# Side-chain swaps in a minibinder for a Parabacteroides LytTR regulator

The target was a LytTR family transcriptional regulator from Parabacteroides, possibly a single domain of it.

Target sequence: MEILILKENSFVCSHKGGLVTFSYEDLVSIECEKPLIRLRLNEMTISIKTTLCNIENHLDVFFVRVNRQVIVNMKYAIQIISNPKEDRIQLKNGLEYKISERKKRNVRLSFLQYV

Starting minibinder: NSLNDVDIKRLTLSEAMEIAELVKEFLKRNGVPVKEVLEMVREPEKEKFSIKFLAEDGRFFLLFFVEGRFYLKTPNGIYEQSVSLKGKTFELVN

Here is the predicted structure of the unmutated complex.
Amino acid sequence: MEILILKENSFVCSHKGGLVTFSYEDLVSIECEKPLIRLRLNEMTISIKTTLCNIENHLDVFFVRVNRQVIVNMKYAIQIISNPKEDRIQLKNGLEYKISERKKRNVRLSFLQYV
Amino acid sequence: NSLNDVDIKRLTLSEAMEIAELVKEFLKRNGVPVKEVLEMVREPEKEKFSIKFLAEDGRFFLLFFVEGRFYLKTPNGIYEQSVSLKGKTFELVN
């Protein structure tokens, strides 16, 4: 049985046959890999059978959708790398994600607010 | 007296609270009653200002000021808005 419970300041999920809780501040990014989403924390990744739509309305304001498949915690953002072919966002844990054209403005504004 | 004339370095607490009430009224008119204001942050050296709202339905909203403009972050995206401190009016525009 897979569990994901979204609370105001934390979430509870199934991991390795048990239940664990994490603060949203430990969540670096969320990746959609249908039918799963991957919750990327600093030193671990948790896969849950759910959707980005199910999660998005519970996320704090520092989470920003950067493309169709990825939501990023802007508190982990280091820089936006701009080049003629694509923009990418670089995170403190070494991950990088493409920024879709439609999301460039929102990501830039959020970056200026939080970084 | 446009949004571009707002001086965050001189924004008073009373003005910040009035902006918060305008945003709460705006959200209420759009079917999103606010449960509480979670924080207000002003960074005068960077000309940044923000107010974080918790809606009754558990969603988070952030009014923020960067590069001389106010924006509202919602779960669905970021919207630019026009605020007049002279008339104490708040409006959200696409």

All structures and outcomes described here were predicted by a model, and none was measured.

## Round 1: R42P + E43R + F60K

In this model, R42P + E43R + F60K appeared to improve binding, and all three swaps were carried forward. Binder F60, on strand 3, had rested against target L59 and D60. Lysine formed a salt bridge with D60 and hydrogen bonds to N9 and the E8 backbone. Positions 42 and 43 made no lasting target contact before or after, so a positive charge between two acidic target loops was the likeliest explanation, though it was not tested alone.

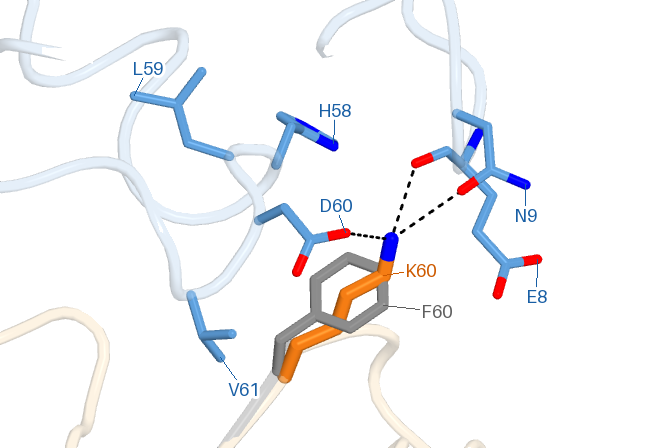
F60K beside target E8, N9, L59 and D60, with the old side chain in gray, the new one in orange and target residues in blue. These views use one predicted model apiece and draw its polar contacts as dashes; the text counts only contacts that most of the models share.

## Round 2: F49A + K60R + V66S

Carrying F49A + K60R + V66S, the binder was predicted to bind far worse than the best design so far. Arginine formed salt bridges with target E8 and D60 but gave up the E8 backbone bond. On strand 3, V66 had lain against target L112 and Q113, whereas serine reached neither, and binder E67 also slipped off L112. A49 lost a faint contact with Q113. The loss of nonpolar contact along the target's C-terminal helix may have mattered most.

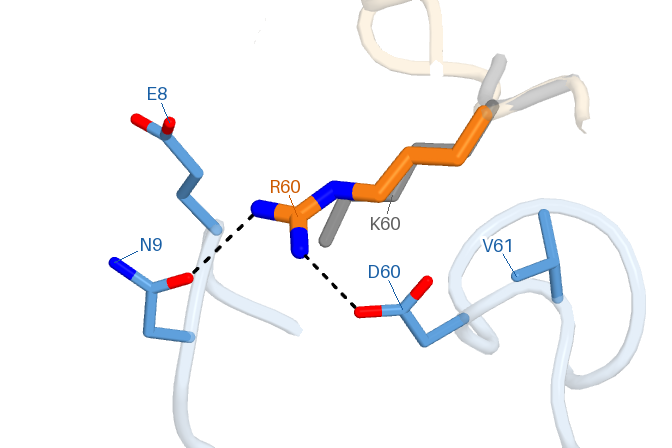
K60R with target E8, N9, D60 and V61.

## Round 3: F64L + I78W

Modelled binding for F64L + I78W fell sharply. On strand 3, F64 had covered target L109 and Q113, while leucine only grazed Q113. On strand 5, tryptophan extended the isoleucine's reach from target N106 and L109 to S110 and Q113, adding hydrogen bonds. However, binder V66 lost L112 and Q113, and binder K52 lost target V61, suggesting that the redistributed bulk spoiled the surrounding fit.

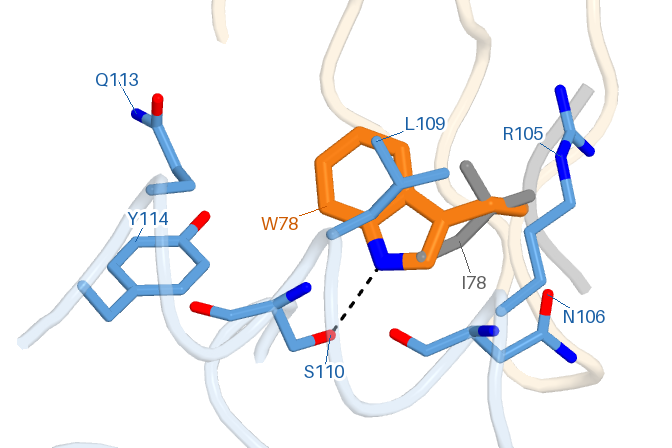
I78W with target N106, L109, S110 and Q113.

## Round 4: V66W + K73L

V66W + K73L seemed to diminish predicted affinity greatly, and the model could not place the binder reliably. K73, on strand 4, had touched target V61 and donated a hydrogen bond to the F63 backbone, which a leucine side chain cannot do. Tryptophan may also have been too large for the valine's place against target L112 and Q113.

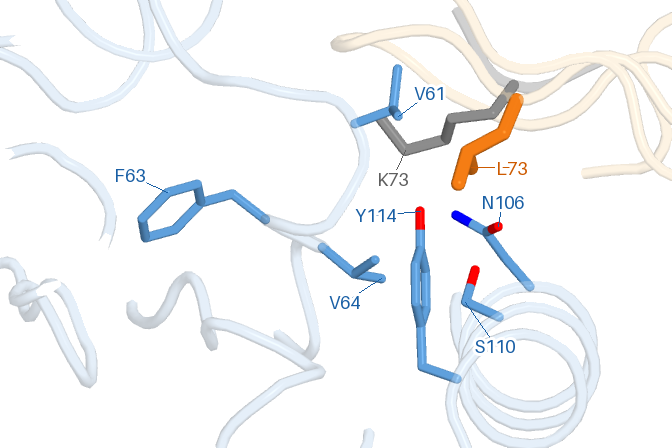
K73L with target V61, F63 and V64.

## Round 5: K52R + E67V

K52R + E67V was likely a wash for predicted binding and was not kept. On strand 2, arginine preserved the lysine's salt bridge with target D60 and its contact with V61. In the loop after strand 3, valine gave up the E67 salt bridge with target R108 and only brushed L112. That bridge therefore looked dispensable, at least alongside R52.

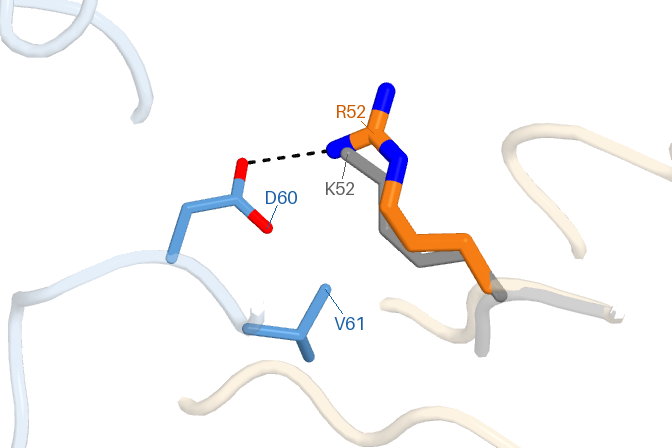
K52R with target D60 and V61.

## Round 6: K52H + K73L + I78N

In this model, K52H + K73L + I78N appeared to leave the binder much worse at binding, with no dependable docked position. Mostly neutral histidine was a poor substitute for the lysine paired with target D60. Leucine again removed the donor to the target F63 backbone, and asparagine put a polar group where isoleucine had met target L109. Any of these could have contributed.

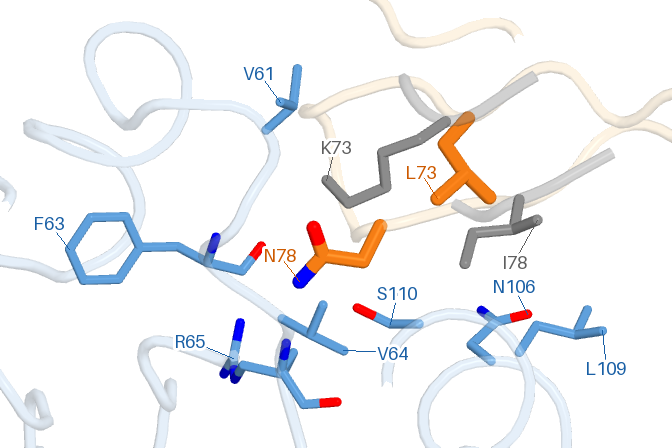
I78N and K73L laid onto the earlier design's pose, near target V61, F63, N106 and L109.

## Round 7: K60H + E67Q

With K60H + E67Q, the binder was expected to bind worse than the best design so far. Histidine still touched target D60 but lost the salt bridge and both hydrogen bonds to the E8–N9 loop. Glutamine stayed against target L112 without the R108 bridge. Since losing that bridge had been tolerated in round 5, position 60 was the more probable cause.

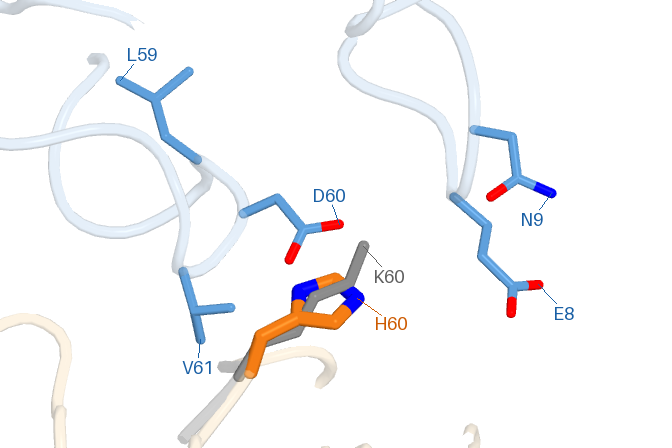
K60H with target E8, N9 and D60.

## Round 8: L62A + K73E + E80Q

Binding was computed for L62A + K73E + E80Q, which hurt it badly. L62, on strand 3, had spanned target V61 and Q113, and alanine scarcely reached either. E73 gained a hydrogen bond to target Y114 but could not donate one to the F63 backbone. Position 80 stayed marginal beside target R105. Binder K52, K60 and V66 also lost contacts, consistent with a loosened interface centre.

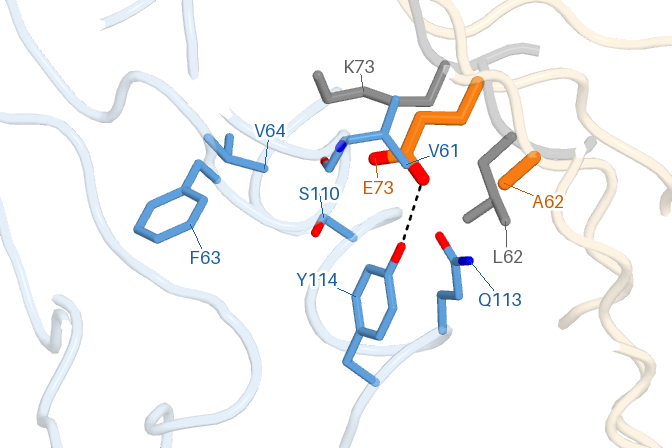
K73E and L62A with target V61, F63, Q113 and Y114.

## Round 9: L54F + K73R

L54F + K73R seemed to weaken modelled affinity severely. Arginine kept the contact with target V61 and the F63 backbone bond, while phenylalanine on strand 2 leaned more firmly on target E8 than leucine had. These contacts did not explain the drop. Binder K52 did lose target V61 and binder V66 lost L112, so the larger side chains may have disturbed the fit.

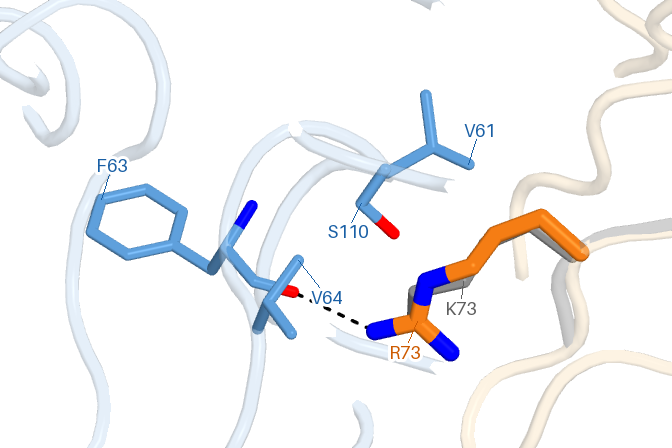
K73R with target V61, F63 and S110.

## Round 10: L54R + I78T

L54R + I78T was likely a setback for predicted binding. R54 turned a faint contact with target E8 into a salt bridge. T78 stayed against target N106 but lost L109 and the backbone hydrogen bond to R105. The added charge pair apparently did not make up for a smaller, more polar residue against the helix.

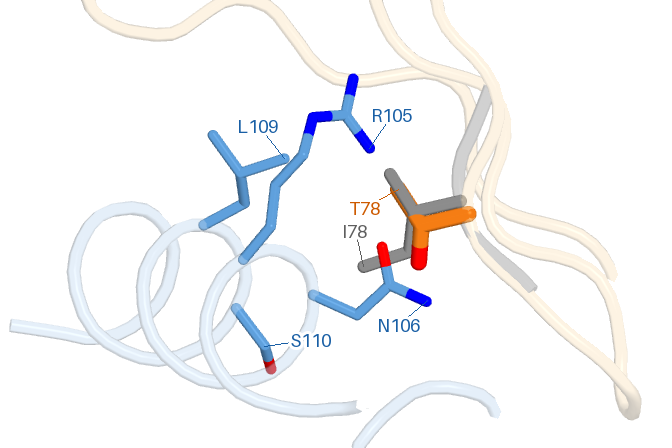
I78T with target R105, N106 and L109.

## Round 11: L3N + G77D

In this model, L3N + G77D appeared to make the binder better at binding, and both swaps joined those from round 1. G77, on strand 5, had hardly reached target N106, whereas aspartate formed a hydrogen bond to it. Position 3, in a loop, had no stable target contact either way. The new bond, which displaced no existing side chain, was the plausible source of the gain, although L3N could have acted indirectly.

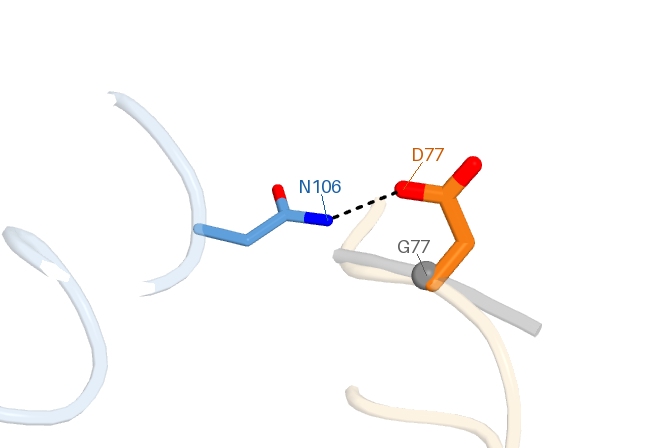
G77D with target N106.

## Round 12: R43W + F64Q

Carrying R43W + F64Q, the binder was predicted to bind much worse than the best design so far. Glutamine still met target L109 and Q113 and added a hydrogen bond to the L109 backbone, while position 43 stayed out of contact. The binder shifted, however, separating its R59 from target N57 and its V66 from L112, and breaking the K60 bond to the E8 backbone. The aromatic ring may have been needed to seat the sheet.

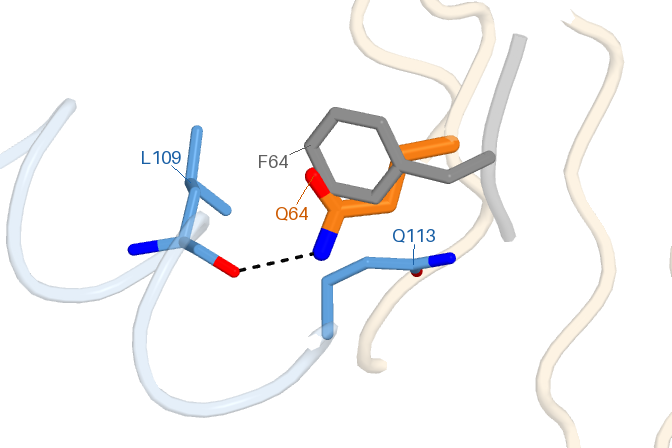
F64Q with target L109 and Q113.

## Round 13: R59Y + F64S + P75Y

Computed binding for R59Y + F64S + P75Y dropped steeply. Binder R59 and loop residue P75 had both touched target N57. Both tyrosines hydrogen-bonded to target E56, and Y75 also reached L59, F63, R65 and I71. S64 bonded to target Q113 but left L109, and binder K60 lost its D60 bridge and E8 backbone bond. The many new contacts apparently could not replace the established ones.

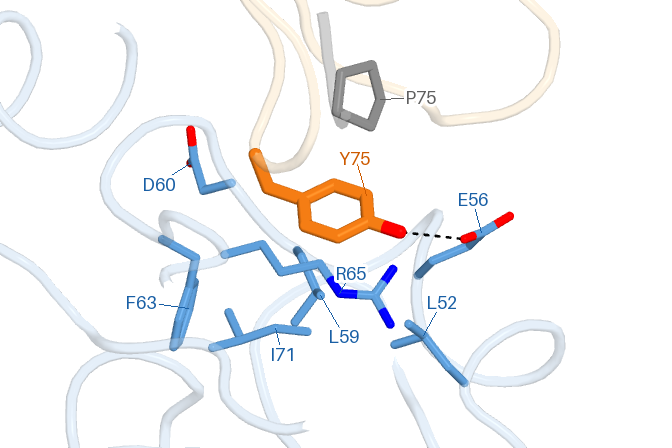
P75Y, with the old binder laid onto the new pose, near target E56, L59, F63, R65 and I71.

## Round 14: K60F + N76R + F90L

K60F + N76R + F90L seemed to lower predicted affinity. Restoring phenylalanine traded the lysine's polar bonds with target E8 and D60 for contact with L59 and D60, supporting the reading of round 1. In the loop before strand 5, R76 lost the asparagine's hydrogen bond to target E56 and, despite new backbone bonds, brought positive charge close to target K103. Position 90 made no lasting target contact.

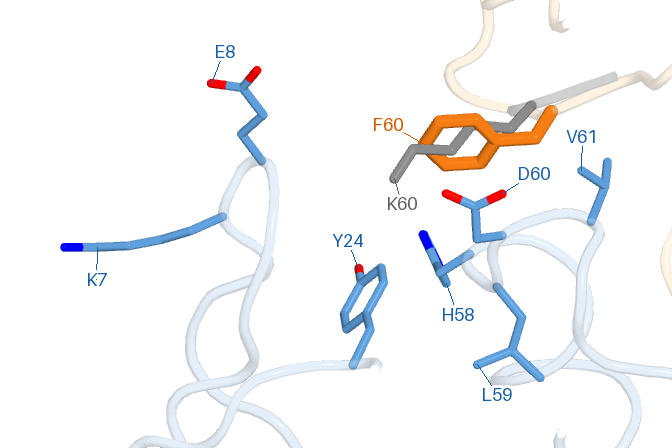
K60F with target E8, L59 and D60.

## Round 15: K48E + E67A

K48E + E67A was likely a major setback for modelled binding. K48, on strand 2, had hydrogen-bonded to the backbone of target L112 and V115, at the end of the helix, where exposed carbonyls generally suit a positive charge. Glutamate lost both bonds, and binder S50 lost its bond to target Q113. A67 left both R108 and L112. Given round 5, the charge reversal was the stronger suspect.

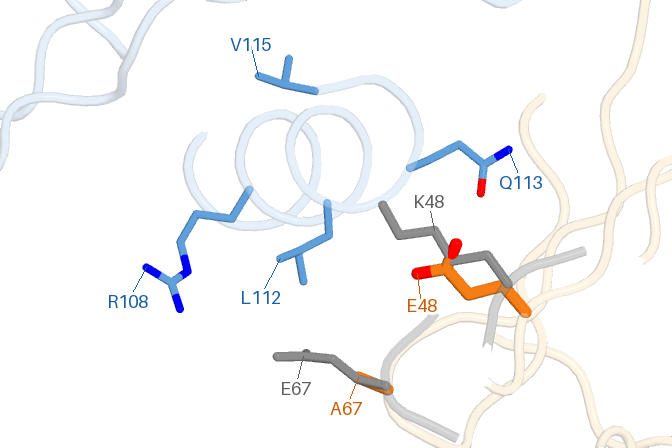
K48E and E67A with target R108, L112, Q113 and V115.

## Round 16: K60A + E67G + K73D

In this model, K60A + E67G + K73D appeared to leave binding far weaker, and the binder's placement was uncertain. The swaps removed the side chains that had held target E8 and D60, R108 and L112, and the V61 and F63 backbone. Aspartate facing those backbone carbonyls was probably unfavorable as well.

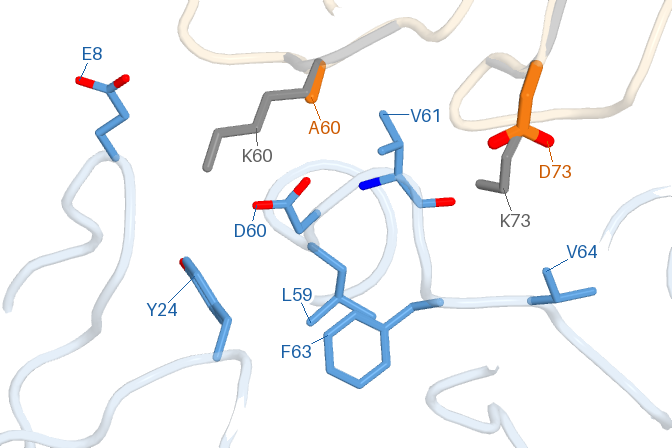
K73D and K60A laid onto the earlier design's pose, near target E8, D60, V61 and F63.

## Round 17: R43Y + K52S + E67K

With R43Y + K52S + E67K, the binder was expected to bind far worse than the best design so far. Serine lost the lysine's hold on target D60 and V61. K67 kept touching target L112 but replaced the R108 salt bridge with a potentially repulsive charge, and position 43 remained out of contact. The binder moved, losing contacts including the D77 bond to target N106, perhaps because two charge pairs went at once.

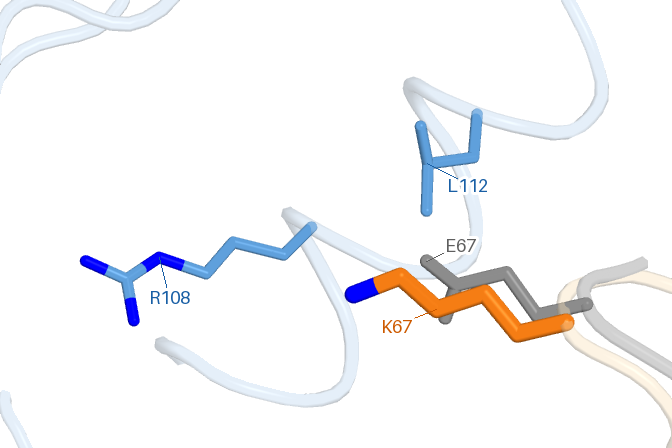
E67K with target R108 and L112.

## Round 18: F49Y + K52R + E80D

Binding was modelled for F49Y + K52R + E80D, which hurt it. R52 again kept target D60 and V61, Y49 lost a slight contact with Q113, and D80 stayed marginal beside R105. These small changes did not readily explain the result. Elsewhere, some contacts formed, but binder S50 and V66 lost target Q113 and binder K73 lost V61.

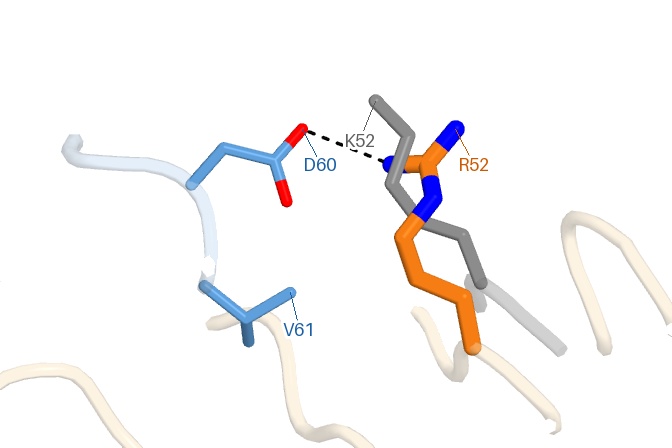
K52R with target D60 and V61.

## The final design

The best design overall came from round 11 and carried L3N + R42P + E43R + F60K + G77D. It was predicted to bind far better than the starting design, with a confidently modelled interface.

Final sequence: NSNNDVDIKRLTLSEAMEIAELVKEFLKRNGVPVKEVLEMVPRPEKEKFSIKFLAEDGRKFLLFFVEGRFYLKTPNDIYEQSVSLKGKTFELVN

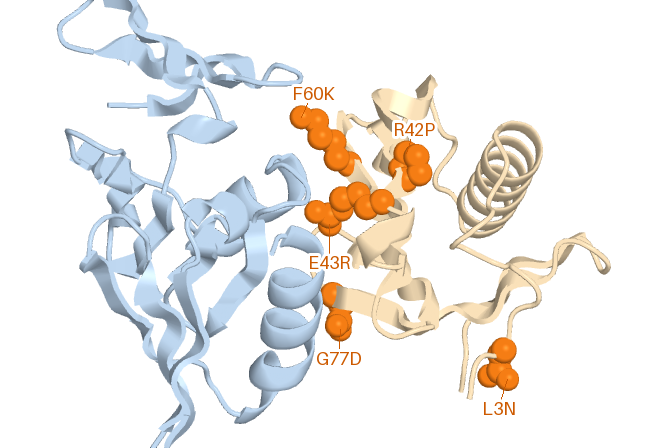
The final complex, with the target in pale blue, the binder in pale orange and side chains that differ from the start as orange spheres.

## What the predictions favored

The predictions favored a closely fitted nonpolar sheet face, with binder L62, F64, V66, Y71 and I78 covering target V61 and the helix around L109, L112 and Q113. Every variant that changed 62, 64, 66 or 78 fared worse, whether the replacement was larger, smaller or more polar. Swaps always came in groups, so the role of each position remained an inference.

Around that face, the model preferred lysines: K60 for target E8 and D60, K73 for the V61 and F63 backbone, and K48 for the end of the helix. Position 52 suited a long positive side chain beside D60, with arginine tolerated in one combination. Short polar residues served the edges, with binder D77 bonding to target N106, N76 to E56 and S50 to Q113. The bridge from binder E67 to target R108 looked optional.

The predictions argued against acidic residues at binder 48 or 73, positive charge near target K103 or R108, and gaining new contacts at the expense of the existing fit.